Mutating a nanobody against 7,8-dihydroneopterin aldolase

The surface this nanobody covers on 7,8-dihydroneopterin aldolase from Hyphomicrobiales spans a short helix, two strands and neighbouring loops, one of them rich in alanine and proline.

Target sequence: MDRIILRDLAFFAYHGVYQEEASLGQRFYFDLDCYTDLRPAGISDDENDTVRYDHIAKRVENIVLNKRFNLIEALAEAVAKDLLTNMDKLQKVRVRVRKPAAPIAAIVKDIAVEIKRTRKDYIK

Starting nanobody: QVQLQESGGGLVQAGGSLRLSCAASGFTVSTAQDGWYRQAPGKEREFVAAIDLKGVPMYADSVKGRFTISRDNAKNTVYLQMNSLKPEDTAVYYCAALRFTGGVLYGYWGQGTQVTVSS

Structure prediction before any mutation:
Amino acid sequence: MDRIILRDLAFFAYHGVYQEEASLGQRFYFDLDCYTDLRPAGISDDENDTVRYDHIAKRVENIVLNKRFNLIEALAEAVAKDLLTNMDKLQKVRVRVRKPAAPIAAIVKDIAVEIKRTRKDYIK
Amino acid sequence: QVQLQESGGGLVQAGGSLRLSCAASGFTVSTAQDGWYRQAPGKEREFVAAIDLKGVPMYADSVKGRFTISRDNAKNTVYLQMNSLKPEDTAVYYCAALRFTGGVLYGYWGQGTQVTVSS
Repeated sequence: MDRIILRDLAFFAYHGVYQEEASLGQRFYFDLDCYTDLRPAGISDDENDTVRYDHIAKRVENIVLNKRFNLIEALAEAVAKDLLTNMDKLQKVRVRVRKPAAPIAAIVKDIAVEIKRTRKDYIK
Repeated sequence: QVQLQESGGGLVQAGGSLRLSCAASGFTVSTAQDGWYRQAPGKEREFVAAIDLKGVPMYADSVKGRFTISRDNAKNTVYLQMNSLKPEDTAVYYCAALRFTGGVLYGYWGQGTQVTVSS
């Protein structure tokens, strides 16, 4: 299935279980695969026949900046749910949330969770 | 003992520039996320800029293109270059660091430095 790909979408936000995270914030990265049939837009050259990636990024921004989660698992779930329930052309999403400044040893490159969801996970 | 000391605040006319400095002791700035926050009278403290352990900066939308965060590892100091200052930038500016060491997450705050932008 065709997909729209966003990599390294970054926001400064206050998610996490620690008071220090809630007070100081940190950068979160999002890697998204948003599955939809790209053929109609490829034929028509009409933006109305696709899902605009700037709209995807804006929806993710709204969730990340306007909601507060203790766990990046919950943050990832909320992003997936919002995209699939509000963007009807999306059939499936893969959402990875990376937390590079998490309270861990400096020897890891990233801490991340990655989820895969379909419309049926939320719309039944 | 960890300390963060801000300097470089003051009074400046709109359109002017200031550079804030945050000298750190008791830890190495490159091992932390370092940031600048500000609090105007009657408002909550808000994020301005941060630089992560990899040296990648982030900015609040209100300061993008005008402010630049950097650090000098040799001087163990974090900077905020503020250009094209507006009266809305008037606030107390705080340096802060988020650091994980010895299995514990630490948040450190400076005492703040006043920036006043006159129209």

All structures and binding effects here are computed, not measured. Residues are numbered sequentially along each chain, rather than by an antibody scheme. Each mutant is compared with the template, the best design so far, and mutations are always in the nanobody.

1. V56, in the CDR2 loop, rests against target R27 and hydrogen-bonds to it through the backbone. Would V56I be preferred over the template? Result: No, neither is predicted to bind better. Isoleucine keeps both interactions, and its extra carbon seems to add little.

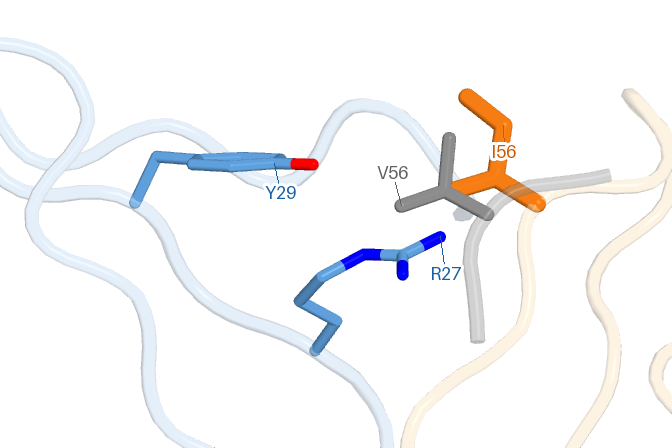
V56I beside target R27 and Y29, with the old side chain gray, the new one orange and target residues blue. Dashes in these pictures mark polar contacts in a single prediction; the description keeps to bonds found in a majority of the models.

2. Q33 in CDR1 hydrogen-bonds to the backbone of target G25 and touches Q26, while L98 in CDR3 meets target E20 and L24. Is Q33D+L98Y an improvement? Result: No, a large predicted step backward. The mutant cannot be placed reliably on the target, so contacts cannot explain the loss.

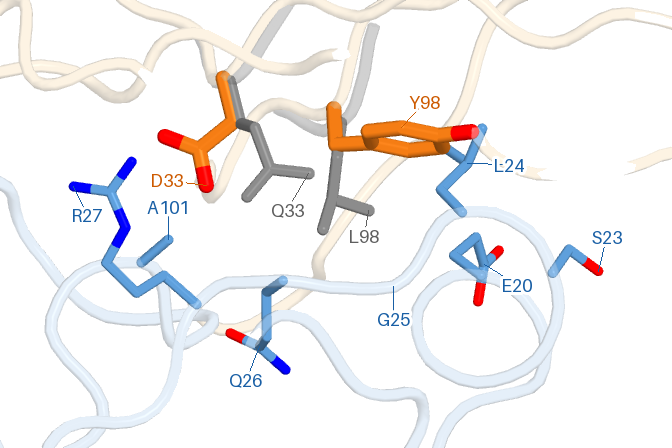
Q33D+L98Y laid onto the template's pose, near target E20, L24, G25 and Q26.

3. F100 in CDR3 lies against target loop residues P103 and I104. Does F100Y make the association less stable? Result: No, computed stability is about the same. Tyrosine meets target A102 and P103, and nanobody L98 picks up target Q26. Either aromatic ring appears to suit this loop.

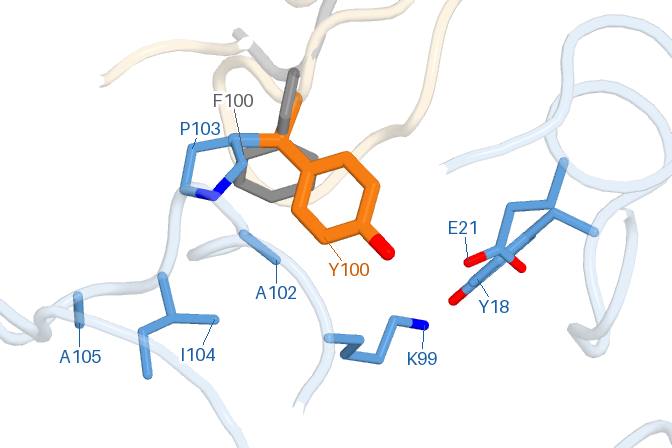
F100Y beside target A102, P103 and I104.

4. In CDR2, K54 hydrogen-bonds to the backbone of target K109, and M58 sits on target strand residues A10, F11, F12 and R27. After K54Y+M58F, is binding more or less avid? Result: Far more avid, by prediction, and this mutant becomes the template. Y54 bonds to the backbone of target V108, F58 keeps methionine's neighbours, and nanobody V56 loses its bond to target R27. A rigid ring may fill the strand patch better, though this pair cannot apportion the credit.

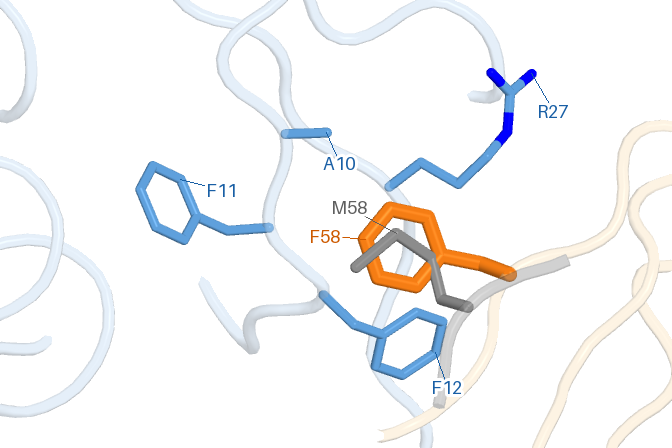
M58F among target A10, F11, F12 and R27.

5. F58 now covers that strand patch, and F100 touches target P103, I104 and A105. Does F58M+F100Y impair binding? Result: Yes, predicted binding is severely impaired. M58 retains the same partners, while Y100 trades target A105 for A102. Among other shifts, nanobody D52 and L105 lose contact with target A101 and P103, respectively. Since F100Y alone is neutral on the earlier template, losing the ring at 58 is the likelier cause.

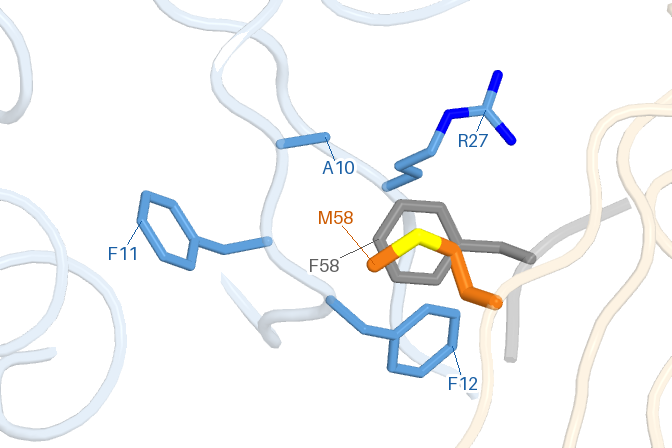
F58M among target A10, F11, F12 and R27.

6. L53 in CDR2 only grazes target A101. What is the likely effect of L53R? Result: A predicted gain in binding, so R53 joins Y54 and F58 in the template. Arginine hydrogen-bonds to the backbone of target A101 and A102. Even a loop of nonpolar residues offers carbonyl oxygens, which this long hydrogen-bond donor probably reaches.

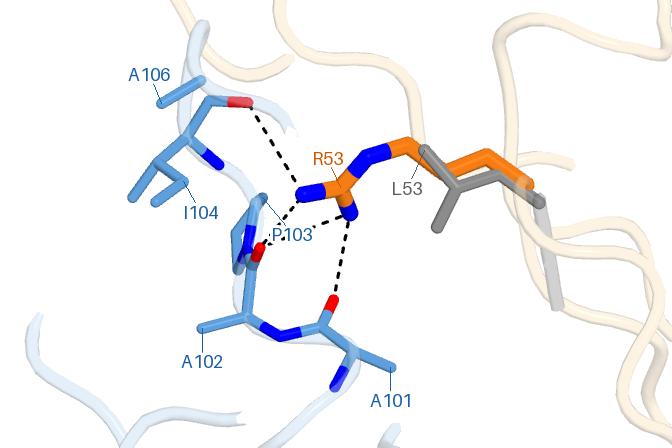
L53R beside target A101, A102 and P103.

7. D52 in CDR2 forms a salt bridge with target R27 and touches A101. Would D52E be preferred? Result: No, the template is predicted to bind better. Glutamate keeps both interactions and also leans on R27, so the contacts do not explain the loss. The longer side chain may simply fit less comfortably.

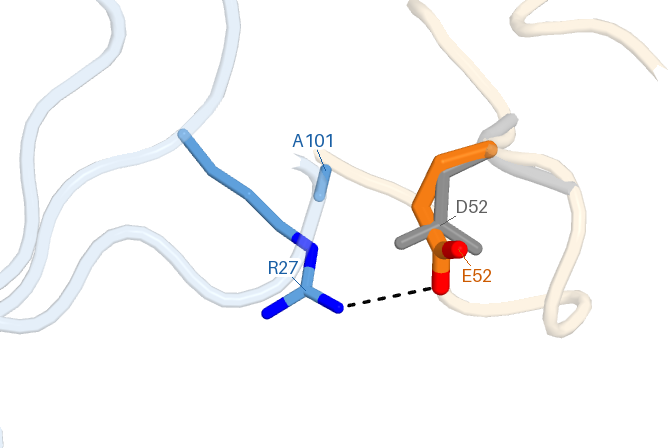
D52E with target R27 and A101.

8. R53 bonds to the target backbone at A101 and A102. Is R53M an improvement? Result: No, a predicted step backward. Methionine finds no lasting contact. It is long but lacks arginine's donor groups, which suggests that reach alone is not enough.

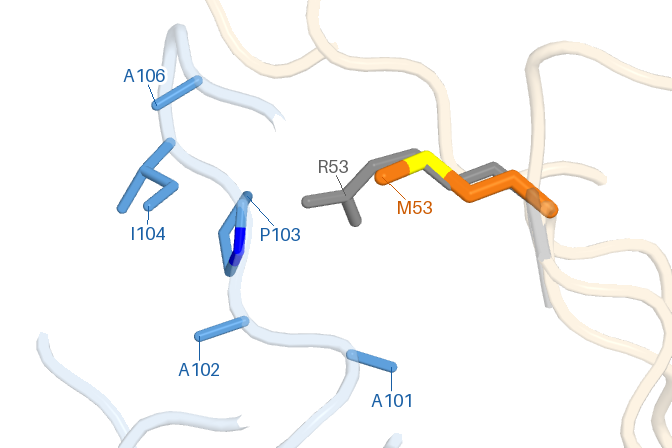
R53M near target A101 and A102.

9. R53 holds the target's loop backbone, while F58 covers target A10, F11, F12 and R27. Does R53K+F58G destabilize the association? Result: Yes, the modelled complex is far less stable. K53 merely brushes target A101 and A102, and G58 hardly reaches target R27. Nanobody D52 loses target A101, and nanobody D61 approaches the like-charged target E61. Two anchors weaken together, and either could drive the loss.

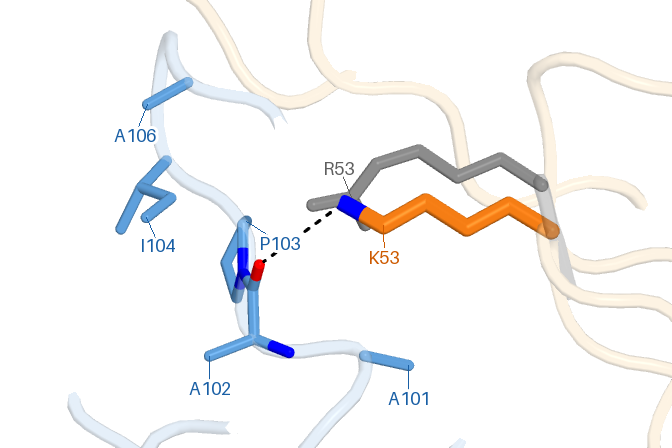
R53K near target A101 and A102.

10. Y54 hydrogen-bonds to the backbone of target V108. After Y54D, is binding more or less avid? Result: Less avid, according to the prediction. Aspartate makes no consistent contact, and nanobody R53 loses its bond to target A101. A short, negative side chain is probably a poor partner for this stretch of backbone.

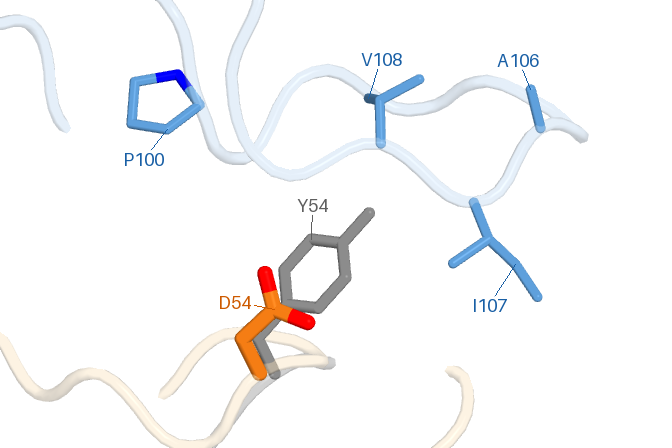
Y54D near target A106, I107 and V108.

11. L105 in CDR3 nestles among target Y18, E20 and P103. Does L105S impair binding? Result: Yes, computed binding falls sharply. Serine still touches Y18 and gains a hydrogen bond to E20, but loses P103. The new bond apparently cannot replace leucine's nonpolar bulk.

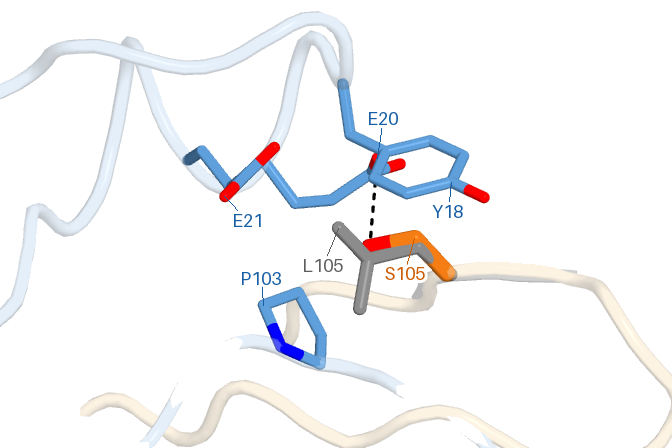
L105S among target Y18, E20 and P103.

12. V56 leans on target R27, and A97 in CDR3 just skims target L24. What is the likely effect of V56E+A97F? Result: A large predicted loss. E56 touches R27 without forming a salt bridge, F97 still only skims L24, and nanobody A96 gains contact with that leucine. These small changes leave the loss unexplained.

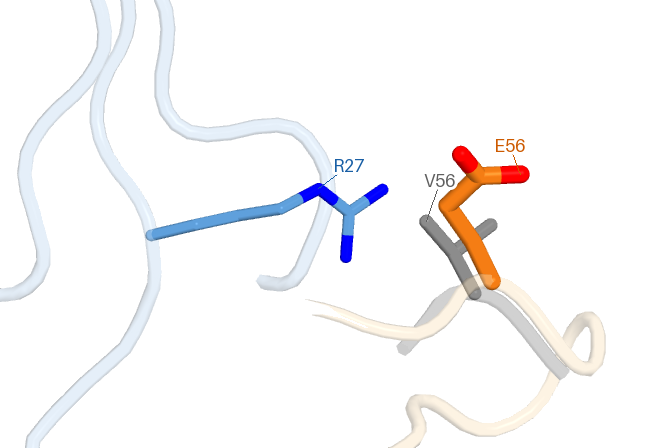
V56E beside target R27.

13. D52 pairs with target R27 and touches A101, while G107 in CDR3 lies at the fringe of target E20 and L24. Would D52S+G107F be preferred? Result: No, the template is predicted to bind far better. No dependable binding arrangement emerges. Serine cannot form the salt bridge and phenylalanine may crowd CDR3, but neither effect is isolated.

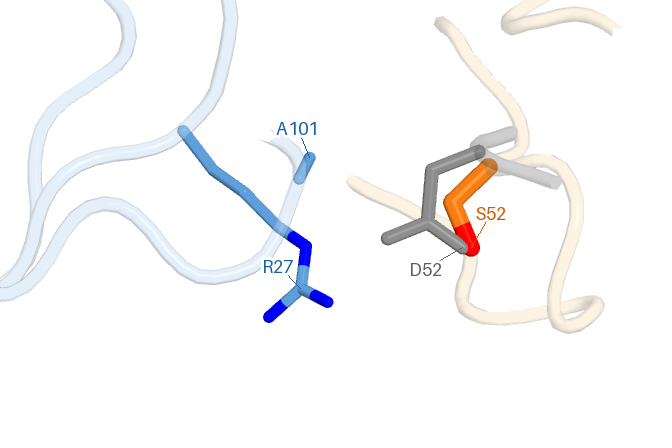
D52S laid onto the template's pose, near target R27 and A101.

14. L98 rests on E20 and L24 of the target helix. Is L98N an improvement? Result: No, a large step backward in predicted binding. Asparagine keeps L24 but loses E20. It is close to leucine in size, so its polarity is the likely problem.

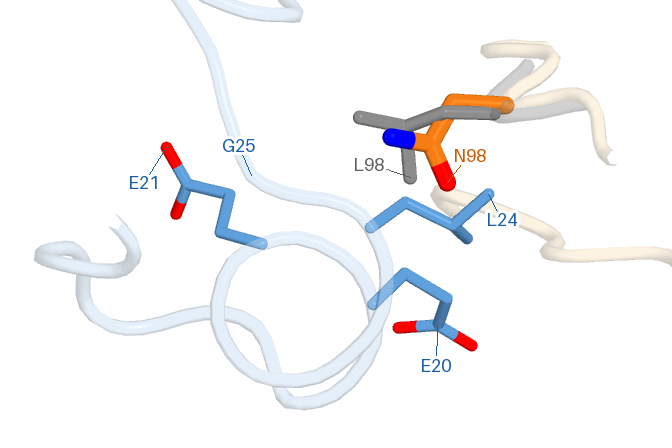
L98N beside target E20 and L24.

15. F100 covers target P103, I104 and A105, and L105 touches target Y18, E20 and P103. Does F100L+L105N make the association less stable? Result: Yes, it is computed to be much less stable. L100 loses target P103, and N105 loses target Y18. Thinner nonpolar coverage is a plausible cause, with each mutation's share unknown.

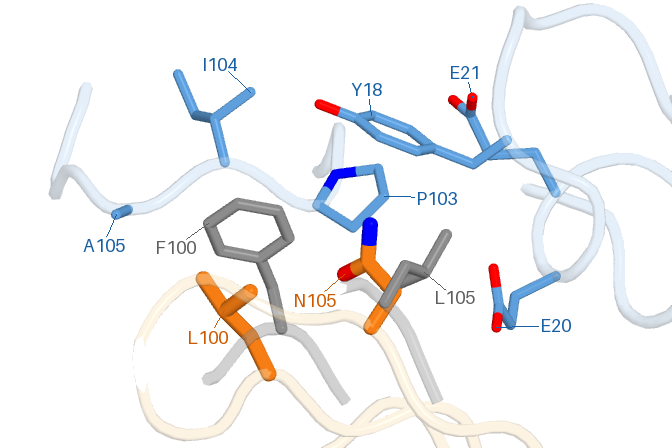
F100L+L105N among target Y18, E20, P103, I104 and A105.

16. L105 bridges target Y18, E20 and P103. After L105H, is binding more or less avid? Result: Far less avid, by prediction. Histidine keeps those partners and hydrogen-bonds to the backbone of P103. Nanobody R53 adds a bond to the backbone of target A106, and nanobody L98 reaches target P103. The added contacts do not account for the loss; burying a polar ring may cost more than they return.

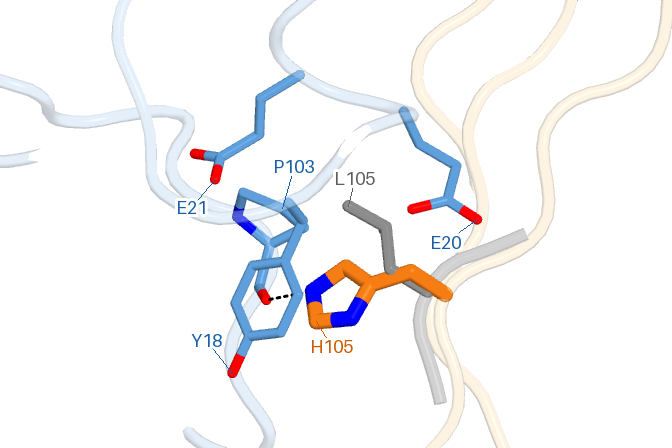
L105H among target Y18, E20 and P103.

The best design overall is L53R+K54Y+M58F. Its interface is modelled with confidence, and it is predicted to bind far better than the starting nanobody.

Final sequence: QVQLQESGGGLVQAGGSLRLSCAASGFTVSTAQDGWYRQAPGKEREFVAAIDRYGVPFYADSVKGRFTISRDNAKNTVYLQMNSLKPEDTAVYYCAALRFTGGVLYGYWGQGTQVTVSS

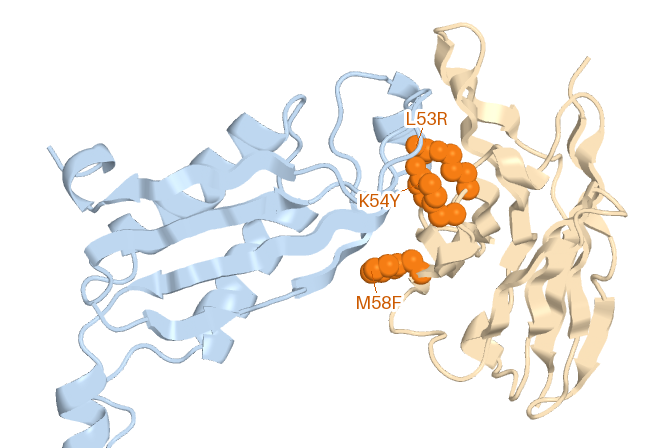
The final complex, with the target pale blue, the nanobody pale orange and the L53R, K54Y and M58F side chains as orange spheres.

So what does this target want from a binder? In CDR2, the predictions favor phenylalanine at 58 over the strand patch around target F12, and a short acid, aspartate, at 52 opposite target R27. They also favor side chains that can hydrogen-bond to the target's loop backbone: arginine at 53 for target A101 and A102, and tyrosine at 54 for target V108.

In CDR3, they favor leucines at 98 and 105 against the target helix and nearby loops, with an aromatic ring at 100 beside target P103. Nanobody Q33, Y37, F47, A50 and W109 complete the modelled interface, though none is tested alone.

The changes to avoid, on these predictions, are polar replacements for the two leucines, a longer acid at 52, and side chains at 53 or 54 that cannot donate hydrogen bonds. Bulky rings at 97, 98 or 107 and an acid at 56 are also suspect, although they appear only in double mutants.